# Nanobody variants against a RelE/ParE family toxin

The target was a bacterial RelE/ParE family toxin from a type II toxin-antitoxin system.

Target sequence: MARRIIWSKNALRDKVWILDYWFKKIGTKTYSRKLNKELKLAIQNLKHFPQMGRLLENTEIRFLVVDYYQIFYNFSDTEIRILHLWDSRRNPEDLIIEN

Starting nanobody, numbered sequentially along the chain: EVQLVESGGGVVQPGRSLRLSCAASGFTISDDSMHWVRQAPGKGLEWIGNIYDDGGTEYNPSLKSLVTISRDDSTNTLYLQMNSLRAEDTAIYYCARVNYGPREYGSVYWGKGTLVTVSS

In silico complex, binder last:
Amino acid sequence: MARRIIWSKNALRDKVWILDYWFKKIGTKTYSRKLNKELKLAIQNLKHFPQMGRLLENTEIRFLVVDYYQIFYNFSDTEIRILHLWDSRRNPEDLIIEN
Amino acid sequence: EVQLVESGGGVVQPGRSLRLSCAASGFTISDDSMHWVRQAPGKGLEWIGNIYDDGGTEYNPSLKSLVTISRDDSTNTLYLQMNSLRAEDTAIYYCARVNYGPREYGSVYWGKGTLVTVSS
């Protein structure tokens, strides 16, 4: 049973910000395209295997890591909901994950 | 080359216990998250549980009292202990490796599966 991938507004904003940041910092889209491809591939695996991500303690939220970014998500029988993309090198106190 | 080979399946009577093995080669099982997943005839995949790189375990709540996942790092082998088997536990049992390395985090490698049939 394949689940649909749903991106929250917050997660979409995170992705756009991250990809734009690297484009502006480096001056080309090479890394941004590579990162976007890797994000897509990792998220596609969730459709059939949503438990593969590490469970965030005392929650129903899981995360995968792509490069230095954490992809926070939860799931139901029908959906994988991408909640937030987070640079793992940032202060974790700034991280707010909403369902 | 990454390989996962399950063994220990077969026909078993209801109420009995069974231990499955997953021999891993091409990587070190304590570096990654190792999972057991099963598929009953005509059904989708059902996640059983995993053992994390740090040794912590997580189980499907519906199976938690019936299963135990462990590993032996010296033989690079993952185990699934199943107790009080019922007919509904008839399935192909797969081990799976979820890569926790930074370059390909989330890559999944599946074994071939081993059939367990619970029948009197």
């Amino acid at each position: 049973m394949a689940r649909r991938i749903i991106w929250s507004k917050n997660a979409l904003r995170d992705k756009v910000w991250i990809l734009d940041y690297w484009f502006k910092k480096i001056g080309t889209k090479t890394y941004s395209r590579k990162l976007n491809k890797e994000l897509k591939l990792a998220i596609q695996n969730l459709k059939h295997f949503p438990q593969m991500g590490r469970l965030l303690e005392n929650t129903e939220i899981r995360f995968l890591v792509v490069d230095y970014y954490q992809i926070f998500y939860n799931f139901s029988d029908t959906e994988i909901r991408i909640l937030h993309l987070w640079d793992s090198r940032r202060n974790p106190e700034d991280l707010i994950i909403e369902n | 080359e990454v390989q996962l080979v399950e063994s220990g399946g077969g026909v078993v009577q209801p109420g009995r216990s069974l231990r499955l093995s997953c021999a891993a080669s091409g990587f070190t099982i304590s570096d990654d998250s190792m999972h057991w997943v099963r598929q009953a005839p005509g059904k989708g995949l059902e996640w059983i549980g995993n053992i994390y790189d740090d040794g912590g375990t997580e189980y499907n709540p519906s199976l938690k009292s019936l299963v135990t996942i462990s590993r032996d790092d010296s033989t690079n082998t993952l185990y699934l202990q199943m107790n009080s088997l019922r007919a509904e536990d008839t399935a192909i049992y797969y081990c799976a490796r979820v890569n926790y390395g930074p370059r390909e985090y989330g890559s999944v490698y599946w074994g071939k599966g081993t059939l367990v049939t619970v029948s009197s």

None of these binders was made or assayed, so every structure and binding effect is a prediction.

## D53N

Asp53, in the nanobody's CDR2, formed a salt bridge with target Arg54. Replacing it with asparagine reduced predicted binding, and the starting design remained the template. The variant could not be placed on the target with confidence. Asparagine has nearly the shape of aspartate but no charge, which suggests that the negative charge mattered here.

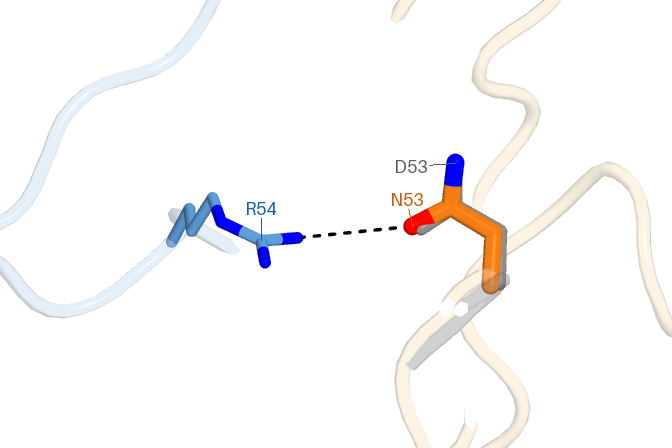
D53N beside target Arg54, with the old side chain in gray, the new one in orange and the target in blue. The close-ups each come from a single predicted structure, whose polar contacts are dashed; the text goes by what most predictions agree on, which may be fewer bonds.

## R103Y

Tyrosine replaced CDR3 Arg103, which had no consistent contact with the target. Predicted binding was essentially unchanged, and the mutation was not kept. Tyr103 found no stable partner either, so the exchange probably had little to disturb. Elsewhere, binder Tyr100 gained a hydrogen bond to the backbone of target Met52, without evident benefit.

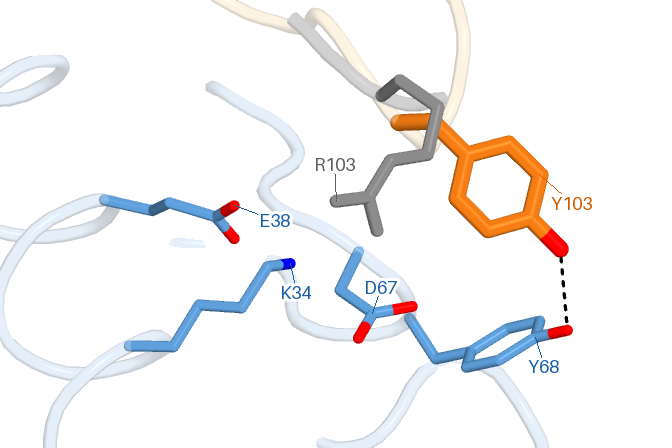
R103Y with target Lys34, Glu38, Asp67 and Tyr68.

## A96T+V108I

This variant enlarged two CDR3 residues: Ala96, which only grazed target Phe49, and Val108, which rested against target Phe49 and Met52. It scored about level with the template, which was retained. Thr96 stayed at the margin, while Ile108 kept both hydrophobic partners and also reached target Asn45. The hydrogen bond from binder Tyr100 to the target Met52 backbone appeared here too. The extra bulk seemed to be accommodated without adding anything useful.

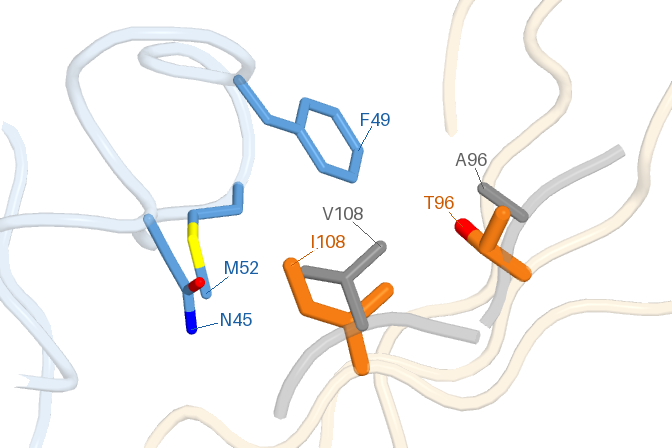
A96T+V108I with target Asn45, Phe49 and Met52.

## H35Y+D54Q

His35 in CDR1, which lay against target Phe49, became tyrosine, and Asp54 in CDR2, which brushed target Arg54, became glutamine. The modelled interaction got weaker, and both mutations were dropped. No reliable binding arrangement emerged. The larger ring may have crowded Phe49, or the loss of an acid near Arg54 may have been costly, but the two effects could not be separated.

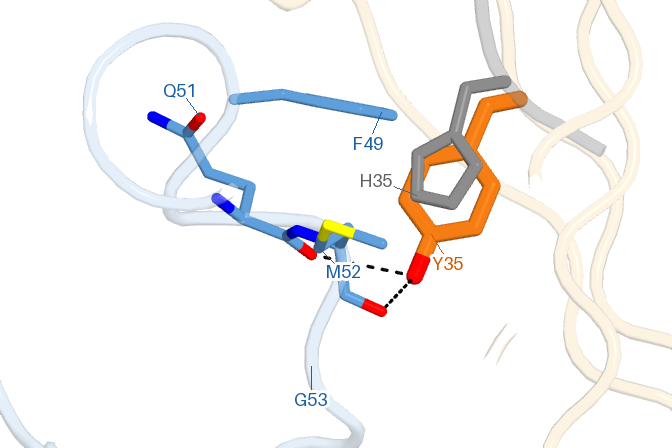
H35Y with target Phe49, Gln51, Met52 and Gly53.

## H35K+D53Y

Here lysine replaced binder His35 beside target Phe49, and tyrosine replaced binder Asp53, the salt-bridge partner of target Arg54. The variant was predicted to bind worse and was set aside. Its position on the target was uncertain. Putting a positive charge by a hydrophobic ring and removing a negative charge from an arginine were both plausible causes.

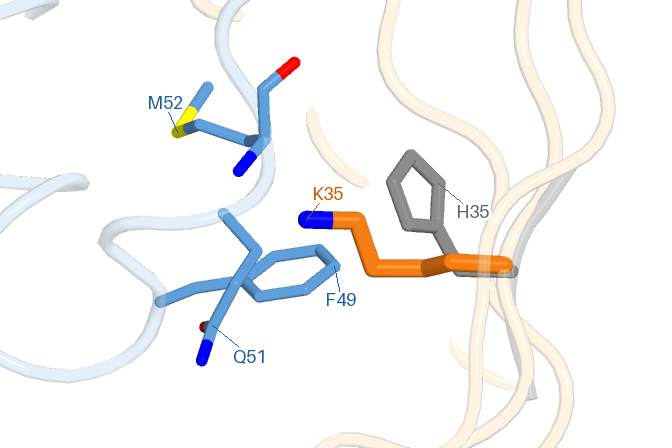
H35K laid onto the template's pose, with target Phe49, Gln51 and Met52.

## H35P+D53G

The same binder residues, His35 against target Phe49 and Asp53 paired with target Arg54, were changed to proline and glycine. Predicted affinity decreased, leaving the template as it was. There was no dependable complex to inspect. Proline can disrupt a β-strand and glycine cannot supply a salt bridge, so either mutation could have contributed.

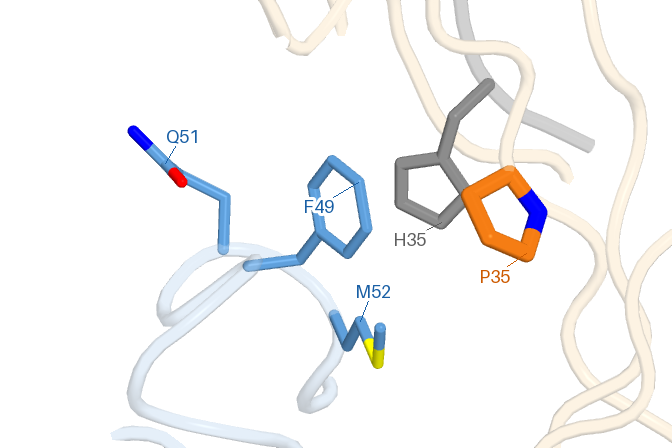
H35P with target Phe49, Gln51 and Met52.

## E58T

Glu58 in CDR2 leaned on target Leu55 and formed a salt bridge with target Arg62. With threonine in its place, the variant scored below the template and was not adopted. Modelling gave no trustworthy placement. Threonine is short and neutral, so it probably lacked both the reach and the charge to engage Arg62.

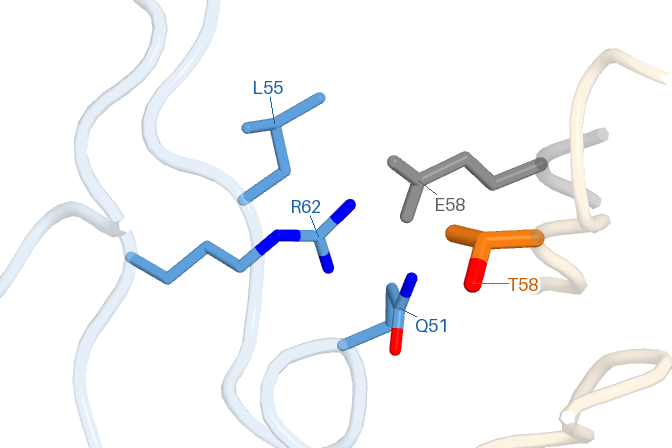
E58T with target Gln51, Leu55 and Arg62.

## Y52D

Aspartate replaced CDR2 Tyr52, which lay against target Arg54 and hydrogen-bonded to the backbone of target Leu55. Predicted binding was reduced, so tyrosine stayed. The new contacts could not be assigned reliably. Although an acid near an arginine can be favorable, the tyrosine's broad ring and far-reaching hydroxyl probably suited this spot better than a short, charged side chain.

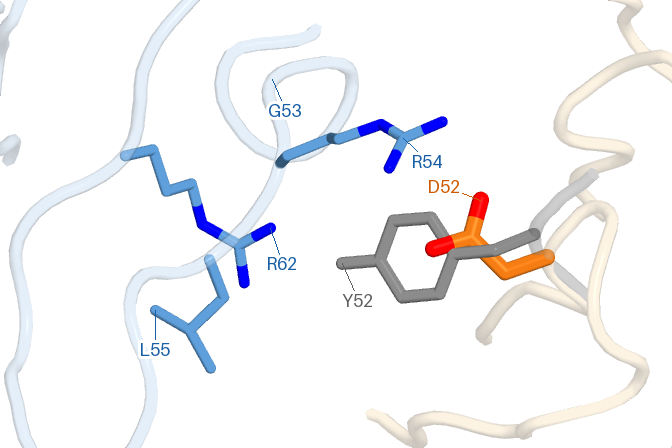
Y52D with target Gly53, Arg54, Leu55 and Arg62.

## H35K

This time the change from histidine to lysine at binder position 35, next to target Phe49, was made alone. The modelled interaction weakened, and the template kept His35. Again the variant had no well-defined place on the target. Lysine was thus unfavorable even with binder Asp53 intact, perhaps because a flexible, charged chain is a poor substitute for a flat ring against phenylalanine.

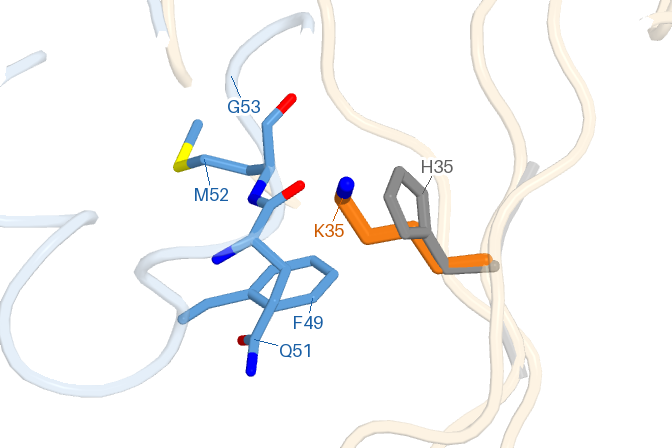
H35K superimposed on the template's pose, with target Phe49, Gln51, Met52 and Gly53.

## Y52D+Y105F

Two binder tyrosines changed together: Tyr52, which contacted target Arg54 and the Leu55 backbone, and CDR3 Tyr105, which sat against target Leu64 and Val65. The pair scored below the template and was discarded. No convincing complex was obtained. Y52D had already reduced predicted binding alone and could account for this result, which therefore said little about Y105F.

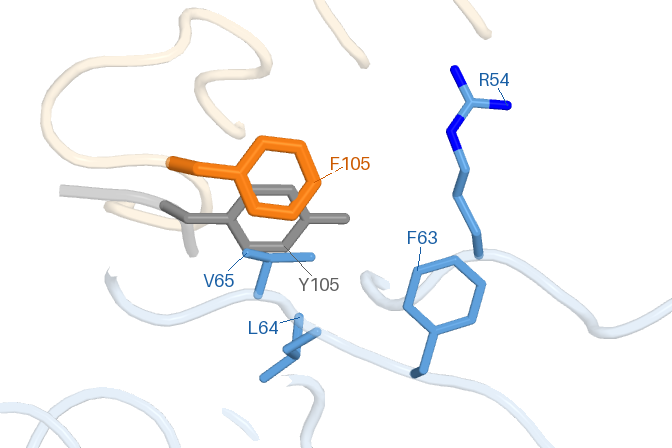
Y105F with target Arg54, Phe63, Leu64 and Val65.

## V98W

Val98 in CDR3, nestled against target Phe49 and Met52, was mutated to tryptophan. Predicted affinity fell, and valine was retained. The bound geometry was too uncertain to interpret. Tryptophan is compatible with hydrophobic neighbors, but its indole may have been too large for the space that valine occupied.

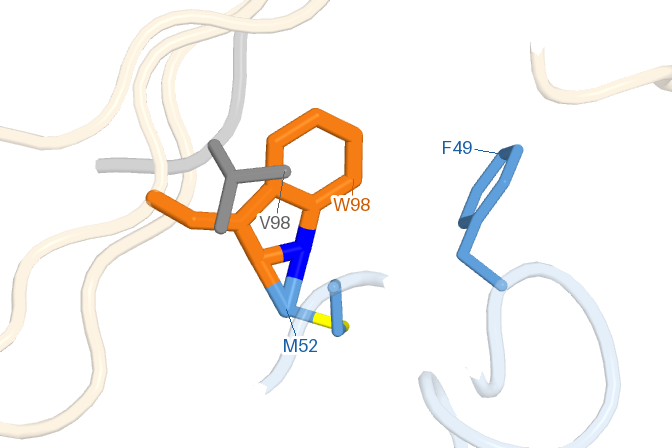
V98W with target Phe49 and Met52.

## V98M

Methionine, slimmer and more flexible than tryptophan, next replaced binder Val98 against target Phe49 and Met52. This variant was also predicted to bind worse and was not carried forward. It too lacked a credible binding mode. Together, the two substitutions suggested that hydrophobicity alone was insufficient and that valine's compact, β-branched shape mattered.

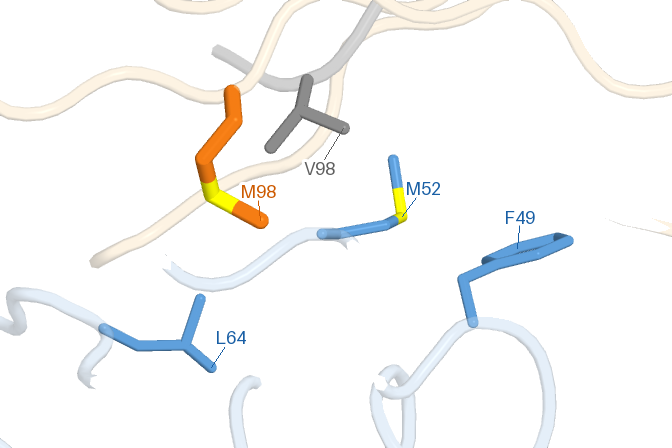
V98M with target Phe49, Met52 and Leu64.

## Y105F

On its own, this mutation removed only the hydroxyl from binder Tyr105, whose side chain touched target Leu64 and Val65. Predicted binding was about the same, and the template kept tyrosine. Phe105 preserved those contacts and added target Val66, while binder Tyr100 settled against target Arg54. In this template, the ring apparently sufficed without its hydroxyl.

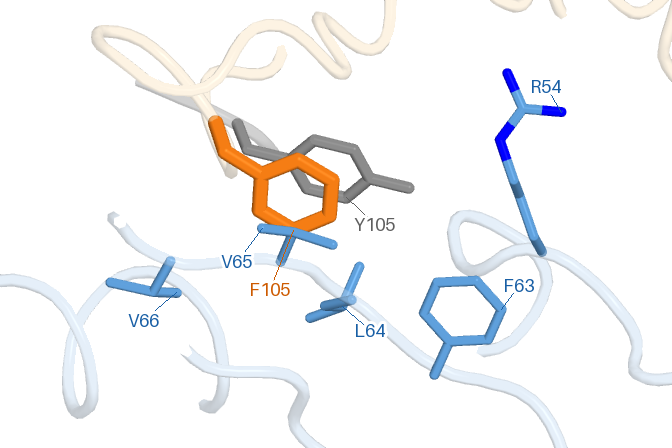
Y105F with target Arg54, Phe63, Leu64, Val65 and Val66.

## Y52A

Binder Tyr52, with its ring against target Arg54 and its hydrogen bond to the target Leu55 backbone, was trimmed to alanine. The result was a weaker modelled interaction and no change of template. The variant could not be positioned reliably. Since neutral alanine and acidic aspartate both fell short, loss of the tyrosine's contacts was the simplest shared explanation.

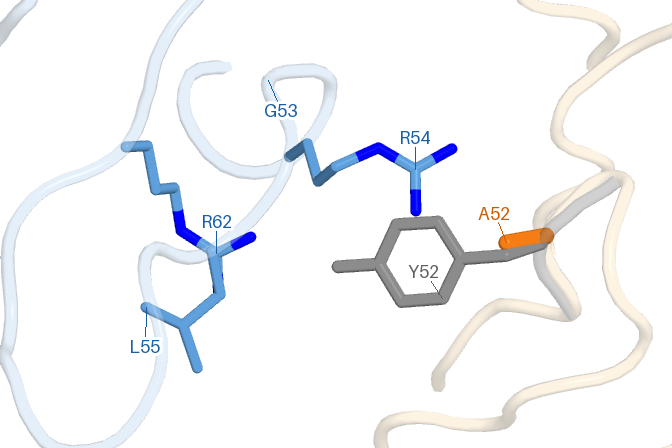
Y52A laid onto the template's pose, with target Gly53, Arg54, Leu55 and Arg62.

## G106N

Asparagine replaced CDR3 Gly106, whose backbone hydrogen-bonded to target Asn45. Predicted affinity increased, and this variant became the template. Asn106 lay against target Leu64 and hydrogen-bonded to the backbone of target Val65. Nearby, binder Tyr105 traded its contact with target Leu64 for one with Glu38, and binder Tyr100 met target Arg54.

A small polar side chain probably helped fasten CDR3 to the target strand containing Val65, and replacing glycine may also have restrained the loop. The Tyr100 contact was a less likely cause, having appeared with Y105F to no advantage.

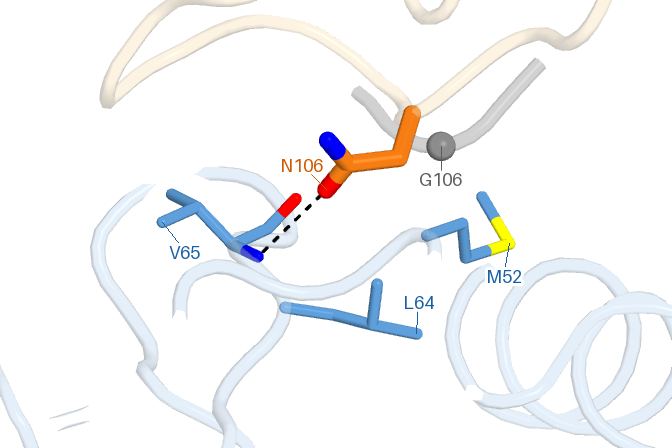
G106N with target Met52, Leu64 and Val65.

## Y100Q+N106T

In CDR3, Tyr100, which now touched target Arg54, became glutamine, while Asn106, which engaged target Leu64 and the Val65 backbone, became threonine. The variant scored above the G106N template, and both mutations were carried forward. Gln100 made only glancing contact with Arg54. Thr106 kept the interactions of asparagine and added a main-chain hydrogen bond with the Val65 backbone.

Threonine favors an extended backbone, which may have helped the loop pair with the target strand. Neither mutation was tried alone, however, so the gain belonged to the pair.

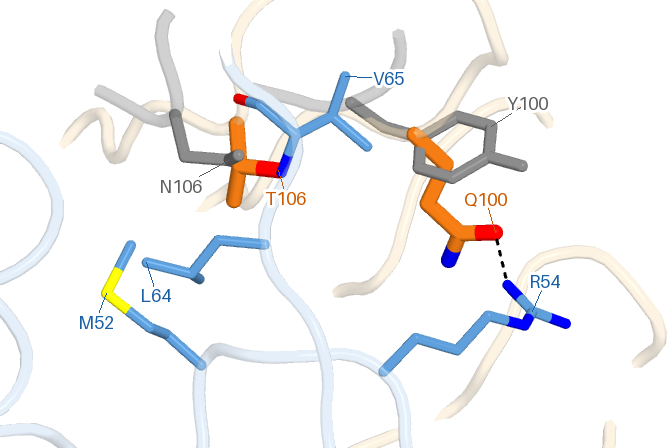
Y100Q+N106T with target Met52, Arg54, Leu64 and Val65.

## S107R

Ser107 in CDR3 had no persistent partner on the target and was changed to arginine. Predicted binding improved, making this variant the template. Arg107 formed a salt bridge with Glu38 on a target helix, and the likely benefit was a positive side chain long enough to reach that acid.

Other changes may have contributed. Binder His35 gained contact with target Met52, binder Val108 reached target Asn45, and binder Tyr105 hydrogen-bonded to target Asp67. Binder Thr106, meanwhile, lost its packing against target Leu64.

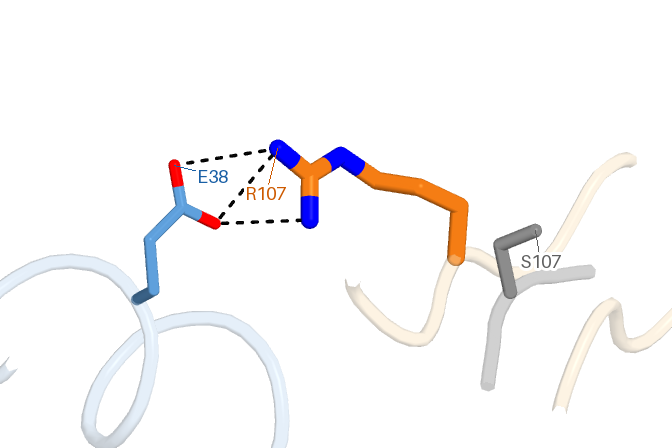
S107R with target Glu38.

## H35T

Binder His35, by now in contact with both Phe49 and Met52 of the target, was replaced by threonine. Predicted affinity decreased sharply, and the mutation was rejected. Thr35 still touched Phe49 but no longer reached Met52. Binder Val98 lost its contact with Phe49, and hydrogen bonds disappeared between binder Tyr52 and the target Leu55 backbone and between binder Tyr105 and target Asp67. A new hydrogen bond from binder Asn50 to the target Gln51 backbone did not compensate.

Such widespread losses suggested that the histidine ring helped seat the whole interface, consistent with the lower ranking of every variant that replaced it.

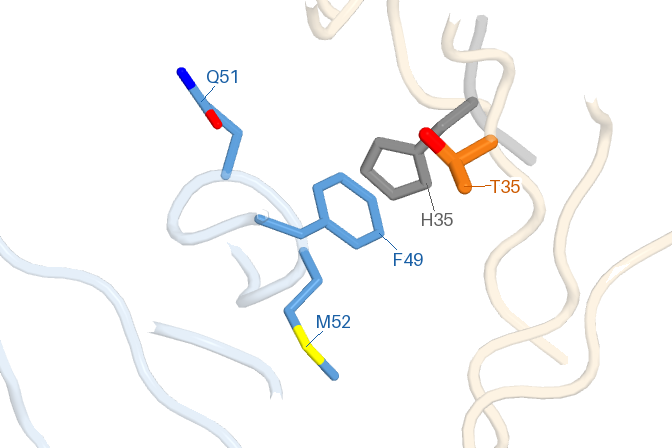
H35T with target Phe49, Gln51 and Met52.

## E58L

Leucine replaced binder Glu58, which still lay against target Leu55 and paired with target Arg62. The variant was predicted to bind worse, so glutamate stayed. Leu58 preserved the Leu55 contact but could not form the salt bridge. Binder Thr106 regained target Leu64, whereas binder His35 and Val108 lost target Met52 and Asn45, respectively. Taken with E58T, this pointed to the negative charge as the feature that packing alone could not replace.

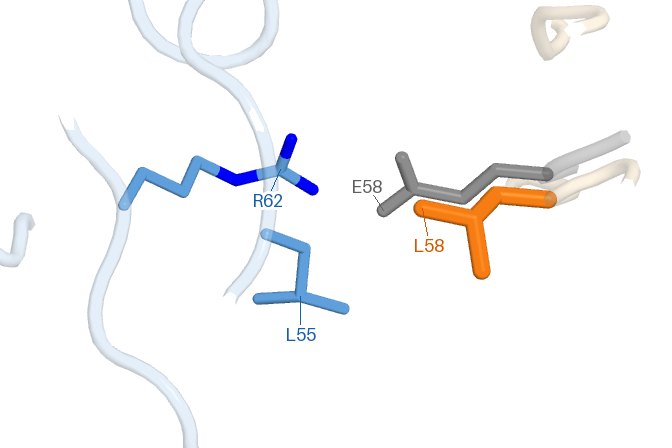
E58L with target Leu55 and Arg62.

## Y100Q+G106T+S107R

The best design overall was the template established by S107R, which differed from the starting nanobody by Y100Q+G106T+S107R. It was predicted to bind far better than the start, and its interface was modelled with confidence.

Final sequence: EVQLVESGGGVVQPGRSLRLSCAASGFTISDDSMHWVRQAPGKGLEWIGNIYDDGGTEYNPSLKSLVTISRDDSTNTLYLQMNSLRAEDTAIYYCARVNQGPREYTRVYWGKGTLVTVSS

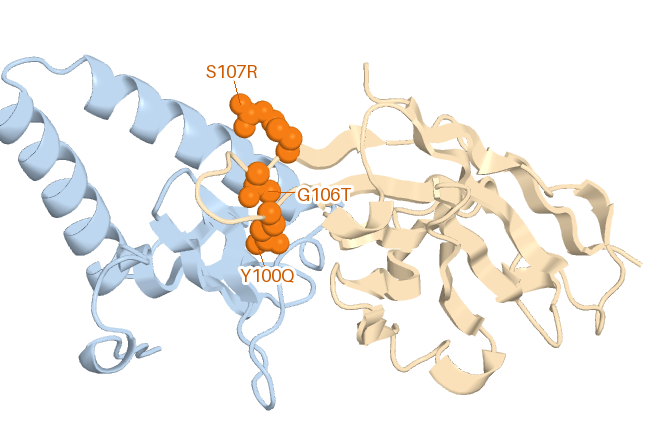
The whole final complex, with the target in pale blue, the binder in pale orange and the side chains of Y100Q+G106T+S107R as orange spheres.

## What the predictions favor for this target

The predictions favored a close fit around the target loop bearing Phe49 and Met52. Binder His35, Val98 and Val108 contacted both residues, while framework Val37 and Trp110 met target Phe49 and framework Trp47 met target Gln51. Histidine was preferred at position 35 and compact valine at 98. Position 108 tolerated isoleucine, at least alongside A96T.

In CDR2, they favored acids facing the target's arginines, with binder Asp53 opposite Arg54 and binder Glu58 opposite Arg62. Tyrosine at position 52 supplied both packing against target Arg54 and a hydrogen bond to the target Leu55 backbone.

In CDR3, they favored a small polar residue at 106 bonded to the target Val65 backbone, with threonine accompanied by Gln100 ranking highest, and arginine at 107 opposite target Glu38. In the final model, binder Tyr105 touched target Lys34, Glu38, Val66 and Asp67 and hydrogen-bonded to the last of these. Binder Arg103 and Glu104 paired their backbones with that of target Asp67, and Arg103 also engaged target Tyr68. R103Y and Y105F were neutral only in the starting design, so that tolerance may not carry over to this loop.

On these predictions, the changes to avoid are replacing binder His35, enlarging Val98, shortening Tyr52 and removing the negative charge from Asp53 or Glu58.